Changes to a minibinder against a TNase-like domain protein

The target is a TNase-like domain-containing protein from Chloroflexota.

Target sequence: MPRGKVRRVVDGDTFQLKGGEYVRIAGLDAPELRQRGGLAAKRRLQSKMRQGTRVGLSMPMAKSYGRVVRKVTINQKKRY

Starting binder sequence: HKSPDEIVAEIIDSLIDLDIALVEMGASPDDAAARYDAARRRFYEIAPYVTNPDLVEYGLDELAYVRADIEERQ

Folding the sequences together gives this model.
């Protein structure tokens, strides 16, 4: 499984890798930032994916608007 | 009618989309800089009226990330 490092989280189900790629987490569906729960979802994902966090990434499953859909594993502790 | 919080959330979304276009899709850094400046101006016009401080924090963060990505490519 390919590995990457988190640059930053942009909303409740999307983050950016240090290489620049935007990853949409497969199986996670969060409200938009302007919708009820969107900010809370972003904050929750940020708490799990601080800058520099190592993640495991599946092969690309889809691509939409420059985001690549992947399954994500965090430091072997839990799977998304 | 959109609240200041909704407007800032939309500005943040537009900055994320701008960065994706710049970083993943090969958008011109100069075009991105113009779009960035407009979004930054509007953000600072609206930010004083935002009620949720997280939105101001996230907006400032997004402005910083996008600016760095533009500057790296100019």
């Amino acid at each position: 499984m390919p590995r990457g490092k988190v640059r930053r989280v942009v909303d409740g189900d999307t983050f950016q890798l240090k290489g620049g790629e935007y990853v949409r987490i497969a199986g996670l569906d969060a409200p938009e930032l302007r919708q009820r729960g969107g900010l809370a979802a972003k904050r929750r994902l940020q708490s799990k994916m601080r800058q520099g966090t190592r993640v495991g990434l599946s092969m690309p499953m889809a691509k939409s608007y420059g985001r690549v859909v992947r399954k994500v594993t965090i430091n072997q502790k839990k799977r998304y | 009618h959109k609240s200041p919080d909704e407007i800032v959330a939309e500005i943040i979304d537009s900055l994320i989309d701008l960065d994706i276009a710049l970083v993943e899709m090969g958008a011109s850094p100069d075009d991105a800089a113009a779009r960035y400046d407009a979004a930054r101006r509007r953000f600072y016009e609206i930010a004083p009226y935002v009620t949720n401080p997280d939105l101001v924090e996230y907006g400032l963060d997004e402005l910083a990330y996008v600016r760095a990505d533009i500057e790296e490519r100019q």

All structures here are predicted, and every verdict on binding is computed from them rather than measured.

1. The change is I16Y, in the binder's first helix, where Ile16 rests against the target's Val10. The variant scores far below the starting design, which remains the working design. The binder can no longer be placed on the target with confidence, so there are no tyrosine contacts to inspect. Most likely the space beside Val10 suits a compact aliphatic side chain and cannot take a long ring with a polar tip.

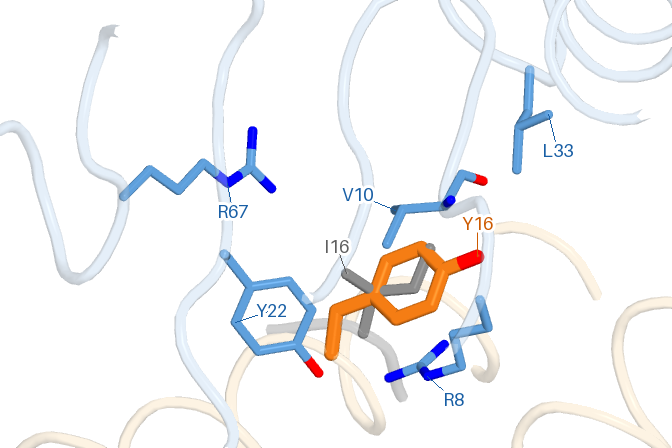
Binder change I16Y, with the old side chain in gray, the new one in orange, and target residues Arg8, Val10, Tyr22, Leu33 and Arg67 in blue. Dashes in these pictures mark polar contacts in a single prediction; the description keeps to bonds found in a majority of the models.

2. This round pairs I20W with E57W. Binder Ile20, in helix 1, lies against the target's Tyr22, Gly66 and Arg67, while Glu57, in helix 3, forms a salt bridge with target Arg43. Together the changes are predicted to be very harmful, and neither is kept. No reliable binding mode emerges. An indole may be too bulky for the site that Ile20 fills, and the other tryptophan removes a charge pair, but their effects cannot be separated.

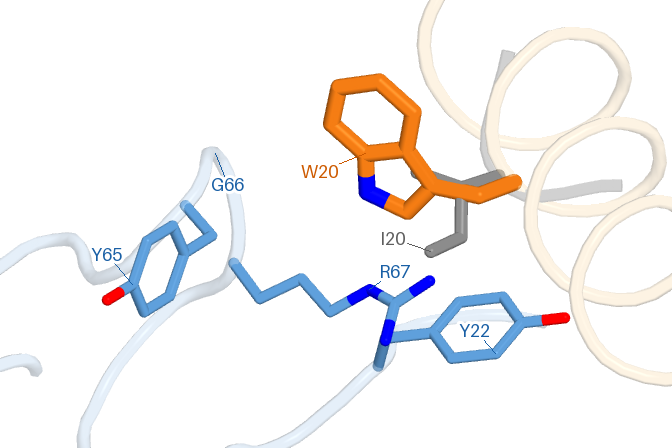
Binder change I20W among the target's Tyr22, Tyr65, Gly66 and Arg67.

3. V8I and Y65Q are made together. Binder Val8, in helix 1, has no consistent contact with the target, whereas binder Tyr65, in helix 3, leans on the target's Arg7 and Arg8. The pair ranks far worse than the working design and is dropped. The modelled complex is too uncertain to read. Suspicion falls on the lost tyrosine, since it is the residue at the interface, though this round alone cannot establish that.

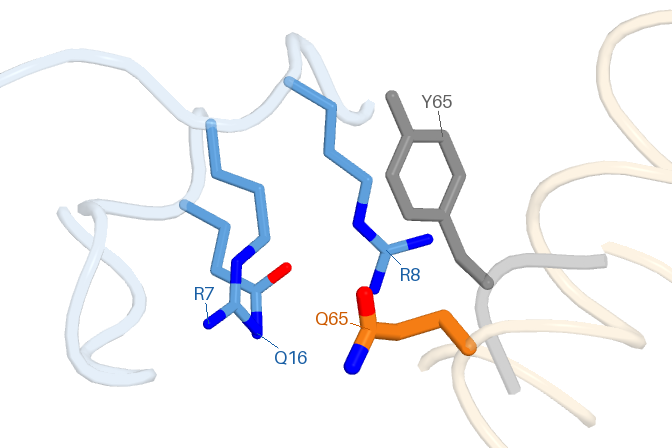
Binder change Y65Q beside target Arg7, Arg8 and Gln16.

4. D19L replaces a helix 1 aspartate that forms a salt bridge with target Arg8 and both hydrogen-bonds to and presses against target Tyr22. The change is predicted to diminish binding sharply, so Asp19 stays. The binder finds no convincing position on the target. Leucine branches much as aspartate does but offers neither a charge nor a hydrogen-bond acceptor, which suggests that this site depends on the carboxylate itself.

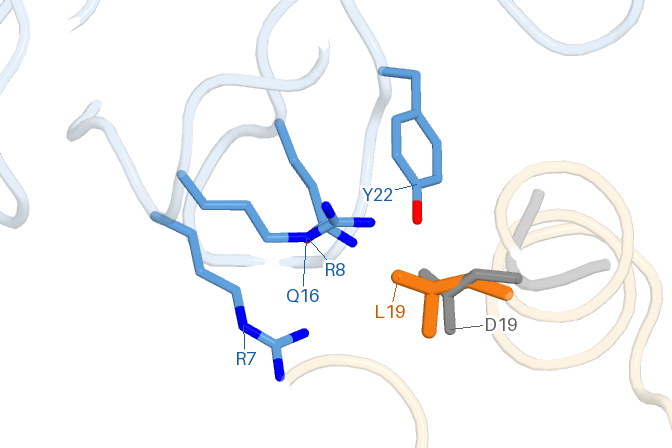
Binder change D19L with target Arg7, Arg8, Gln16 and Tyr22.

5. Y65W puts a larger aromatic ring where the binder's tyrosine meets target Arg7 and Arg8. It scores far below the working design and is discarded. There is no trustworthy structure of the complex to explain why. Tryptophan often stacks well on arginine, so aromatic character alone seems insufficient here, and the size, shape or hydroxyl of tyrosine may matter too.

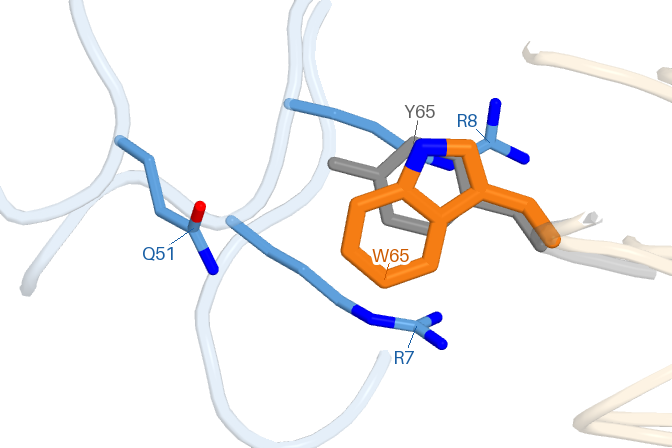
Binder change Y65W near target Arg7, Arg8 and Gln51.

6. The changes are D13W and E62D. Binder Asp13, in helix 1, sits close to the like charge of target Glu32, and Glu62, in helix 3, pairs with target Arg8. This combination ranks much worse, leaving the working design as it is. Its placement on the target is unresolved. Any relief of charge repulsion could be outweighed by the bulk of tryptophan, or the shorter acid at position 62 could fall short of Arg8.

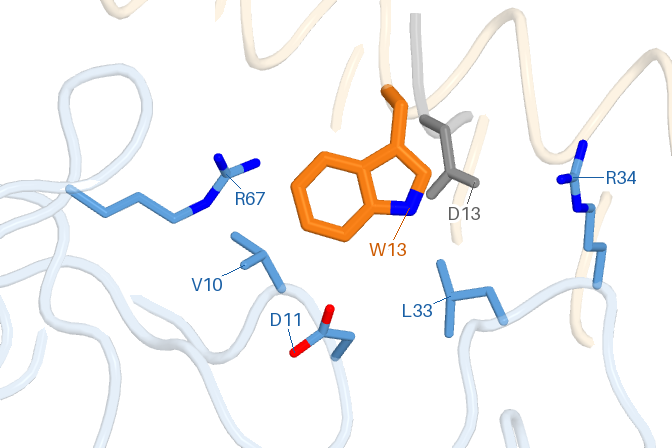
Binder change D13W with target Val10, Asp11, Leu33, Arg34 and Arg67.

7. Y65E substitutes an acid for the binder ring that lies against target Arg7 and Arg8. The change is predicted to be highly harmful and is not carried forward. The prediction settles on no dependable arrangement of the two proteins. A glutamate beside arginines looks attractive on charge alone, but it apparently cannot replace the broad, flat surface that tyrosine presents to them.

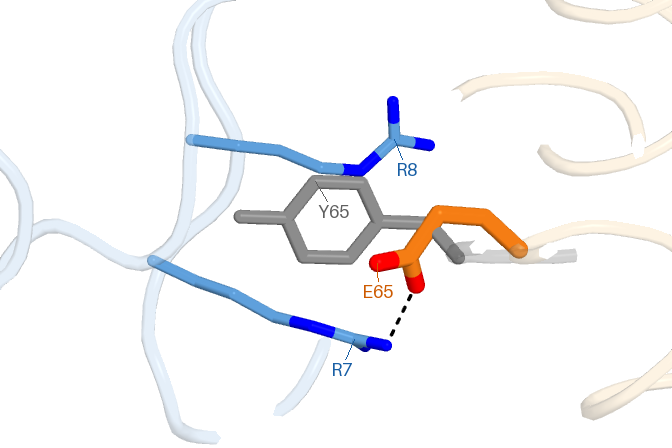
Binder change Y65E next to target Arg7 and Arg8.

8. Y65Q is now made alone, at the same binder tyrosine facing target Arg7 and Arg8. The variant ranks far worse, and the tyrosine is retained. As in round 3, the binder cannot be docked with confidence, so Y65Q is enough to cause a large predicted loss without V8I. A neutral, flexible amide seems no better a substitute for the ring than the acid.

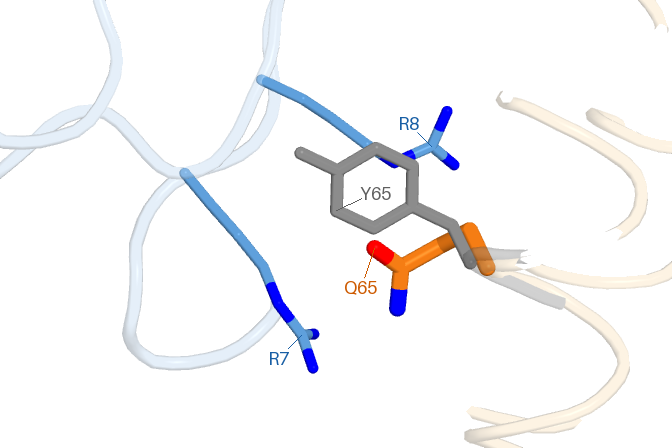
Binder change Y65Q next to target Arg7 and Arg8.

9. This round combines E24K with Y65E. Binder Glu24, in helix 1, hydrogen-bonds to the backbone of target Glu21, and binder Tyr65 contacts target Arg7 and Arg8. The pair scores below the working design and is set aside. Lys24 only grazes target Gly20 and Gly66, while Glu65 forms a salt bridge with Arg7 and lies along Arg8. The loss is smaller than with Y65E alone, which hints that replacing Glu24 helps in this background, though the faint lysine contacts do not explain how.

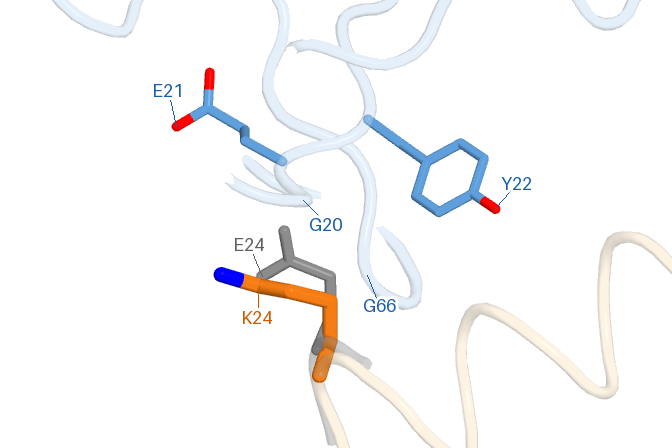
Binder change E24K with target Gly20, Glu21, Tyr22 and Gly66.

10. E6I alters a glutamate near the start of helix 1 that makes no lasting contact with the target. It is predicted to boost binding and enters the working design. Ile6 merely brushes target Arg34, but binder Glu10, one helical turn along, now settles against that arginine. The benefit may therefore be indirect: removing a neighboring negative charge could let Glu10 adopt a better position against this target loop.

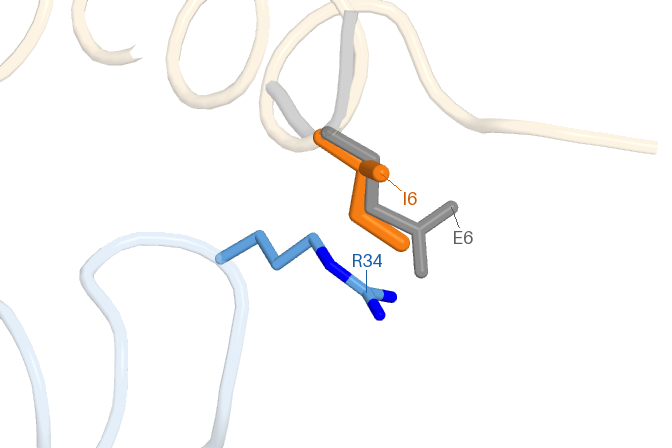
Binder change E6I and target Arg34.

11. D13E adds a methylene to the helix 1 acid that sits near target Glu32. The variant ranks better than the working design, so Glu13 is carried forward with Ile6. The like charge is still close, but Glu13 now hydrogen-bonds to the backbone of target Leu33 and Arg34, nestles against both, and makes a salt bridge with Arg34. Elsewhere, binder Glu24 loses its hydrogen bond to the backbone of target Glu21. The extra reach probably brings the carboxylate to partners that more than repay the repulsion.

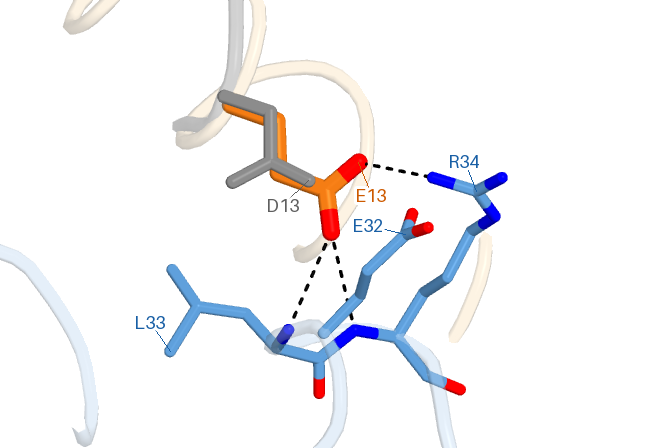
Binder change D13E beside target Glu32, Leu33 and Arg34.

12. Y65D places a short acid where binder Tyr65 rests on target Arg7 and Arg8. Predicted binding is greatly diminished, and the change is rejected. No credible bound structure results, even with Ile6 and Glu13 present. Aspartate has neither the ring nor the reach of tyrosine, consistent with the idea that these arginines favor a particular packing surface over a simple countercharge.

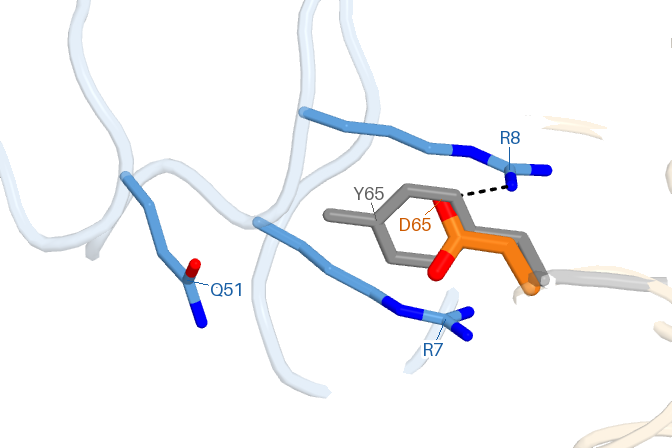
Binder change Y65D near target Arg7, Arg8 and Gln51.

13. E24I and N52D come together. In the working design, binder Glu24 now hydrogen-bonds to the backbone of target Tyr22, and Asn52, in the loop before helix 3, makes only glancing contact with target Leu39. The pair is predicted to be helpful, and both changes are adopted. Ile24 sits against Tyr22, Asp52 forms a salt bridge with target Arg43, and binder Asp19 gains a hydrogen bond to target Gln16. Nonpolar packing and the new charge pair are both plausible contributors, and this round cannot apportion the credit.

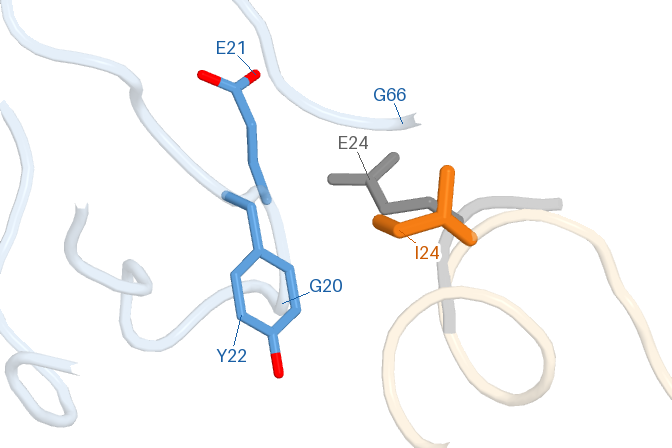
Binder change E24I with target Gly20, Glu21, Tyr22 and Gly66.

14. The changes are E13Q and Y65E. Binder Glu13 grips the target loop at Leu33 and Arg34, while binder Tyr65 lies on target Arg7 and Arg8. The result scores far below the working design, and neither change is kept. Gln13 scarcely reaches target Leu33 and Arg67, although Glu65 forms salt bridges with Arg7 and Arg8 and rests against the latter. Binder Ile12 loses target Leu33, and binder Tyr58 leaves target Leu39 for Val10 and Leu33, suggesting that the binder has shifted. Since Y65E is already harmful alone in round 7, the cost of neutralizing Glu13 remains uncertain.

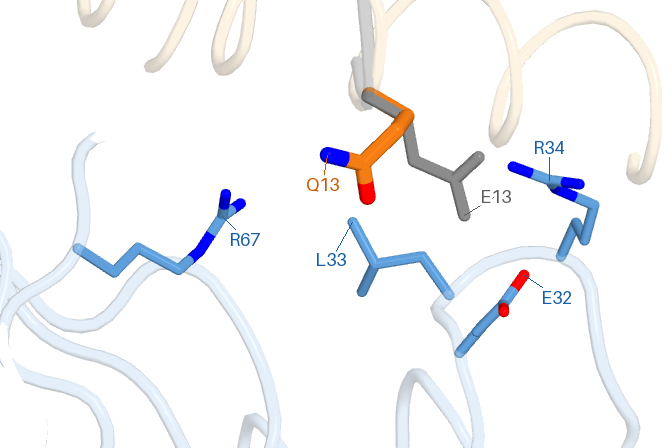
Binder change E13Q with target Glu32, Leu33, Arg34 and Arg67.

15. D52S exchanges the binder's loop aspartate, which pairs with target Arg43, for a small neutral residue. The change is predicted to be harmless, ranking about level with the working design, which keeps Asp52. Ser52 lacks the salt bridge and just skims target Leu39. That bridge thus seems dispensable, perhaps because binder Asp54 also engages Arg43. By inference, E24I is the likelier source of the gain in round 13.

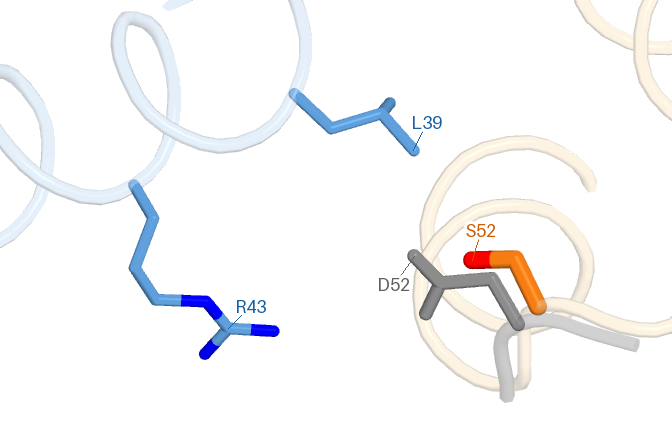
Binder change D52S beside target Leu39 and Arg43.

16. I24Y introduces an aromatic ring where binder Ile24 contacts target Tyr22. It ranks worse, so the isoleucine stays. Tyr24 lies against target Gly66 instead, and the packing with Tyr22 is gone. The longer, rigid side chain probably cannot occupy the spot that a compact, branched one fills.

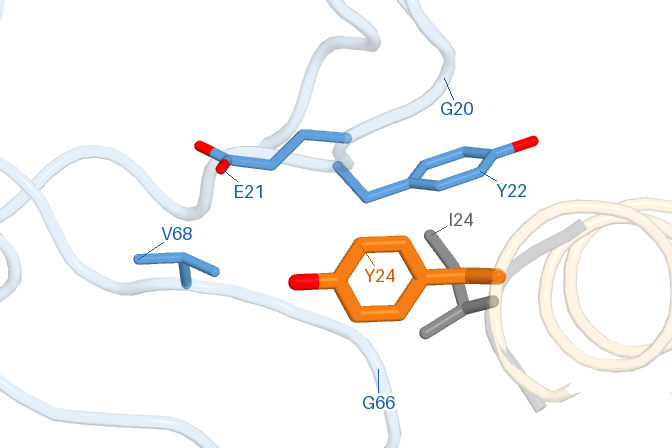
Binder change I24Y among target Gly20, Glu21, Tyr22, Gly66 and Val68.

The best design overall is the working design from round 13, carrying E6I, D13E, E24I and N52D. It ranks far better than the start, and its interface is predicted with confidence.

Final binder sequence: HKSPDIIVAEIIESLIDLDIALVIMGASPDDAAARYDAARRRFYEIAPYVTDPDLVEYGLDELAYVRADIEERQ

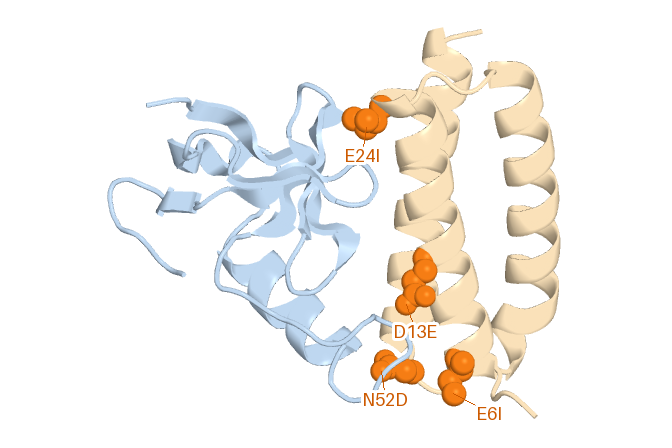
The whole final complex, with the target in pale blue, the binder in pale orange, and side chains that differ from the start as orange spheres.

Against this target, the predictions favor compact nonpolar side chains along helix 1, flanked by well-placed acids. Binder Ile16 meets target Val10, Ile20 meets target Tyr22, Gly66 and Arg67, and Ile24 adds packing on Tyr22. Binder Ala9, Ile12 and Val23 extend this surface, though they are untested. Position 13 does better with glutamate than aspartate, apparently because it reaches the target's backbone at Leu33 and Arg34. Position 19 favors aspartate over leucine for its polar partners, target Arg8, Gln16 and Tyr22. At the edge of the interface, isoleucine is preferred to glutamate at position 6.

On helix 3, the clearest predicted preference is for tyrosine at position 65, against target Arg7 and Arg8, where tryptophan, glutamine, glutamate and aspartate all rank far worse. Binder Glu62 and Asp69 already supply countercharges for those arginines. Binder Leu55 and Tyr58 cover target Leu39 and binder Asp54 pairs with target Arg43, while loop position 52 accepts serine about as well as aspartate. The predictions argue against large aromatics at positions 16 and 24 and, less certainly because those changes come in pairs, at 13 and 20. They also argue against removing the carboxylate at position 19 or trading the binder's Tyr65 for an acid, however positive the facing surface looks.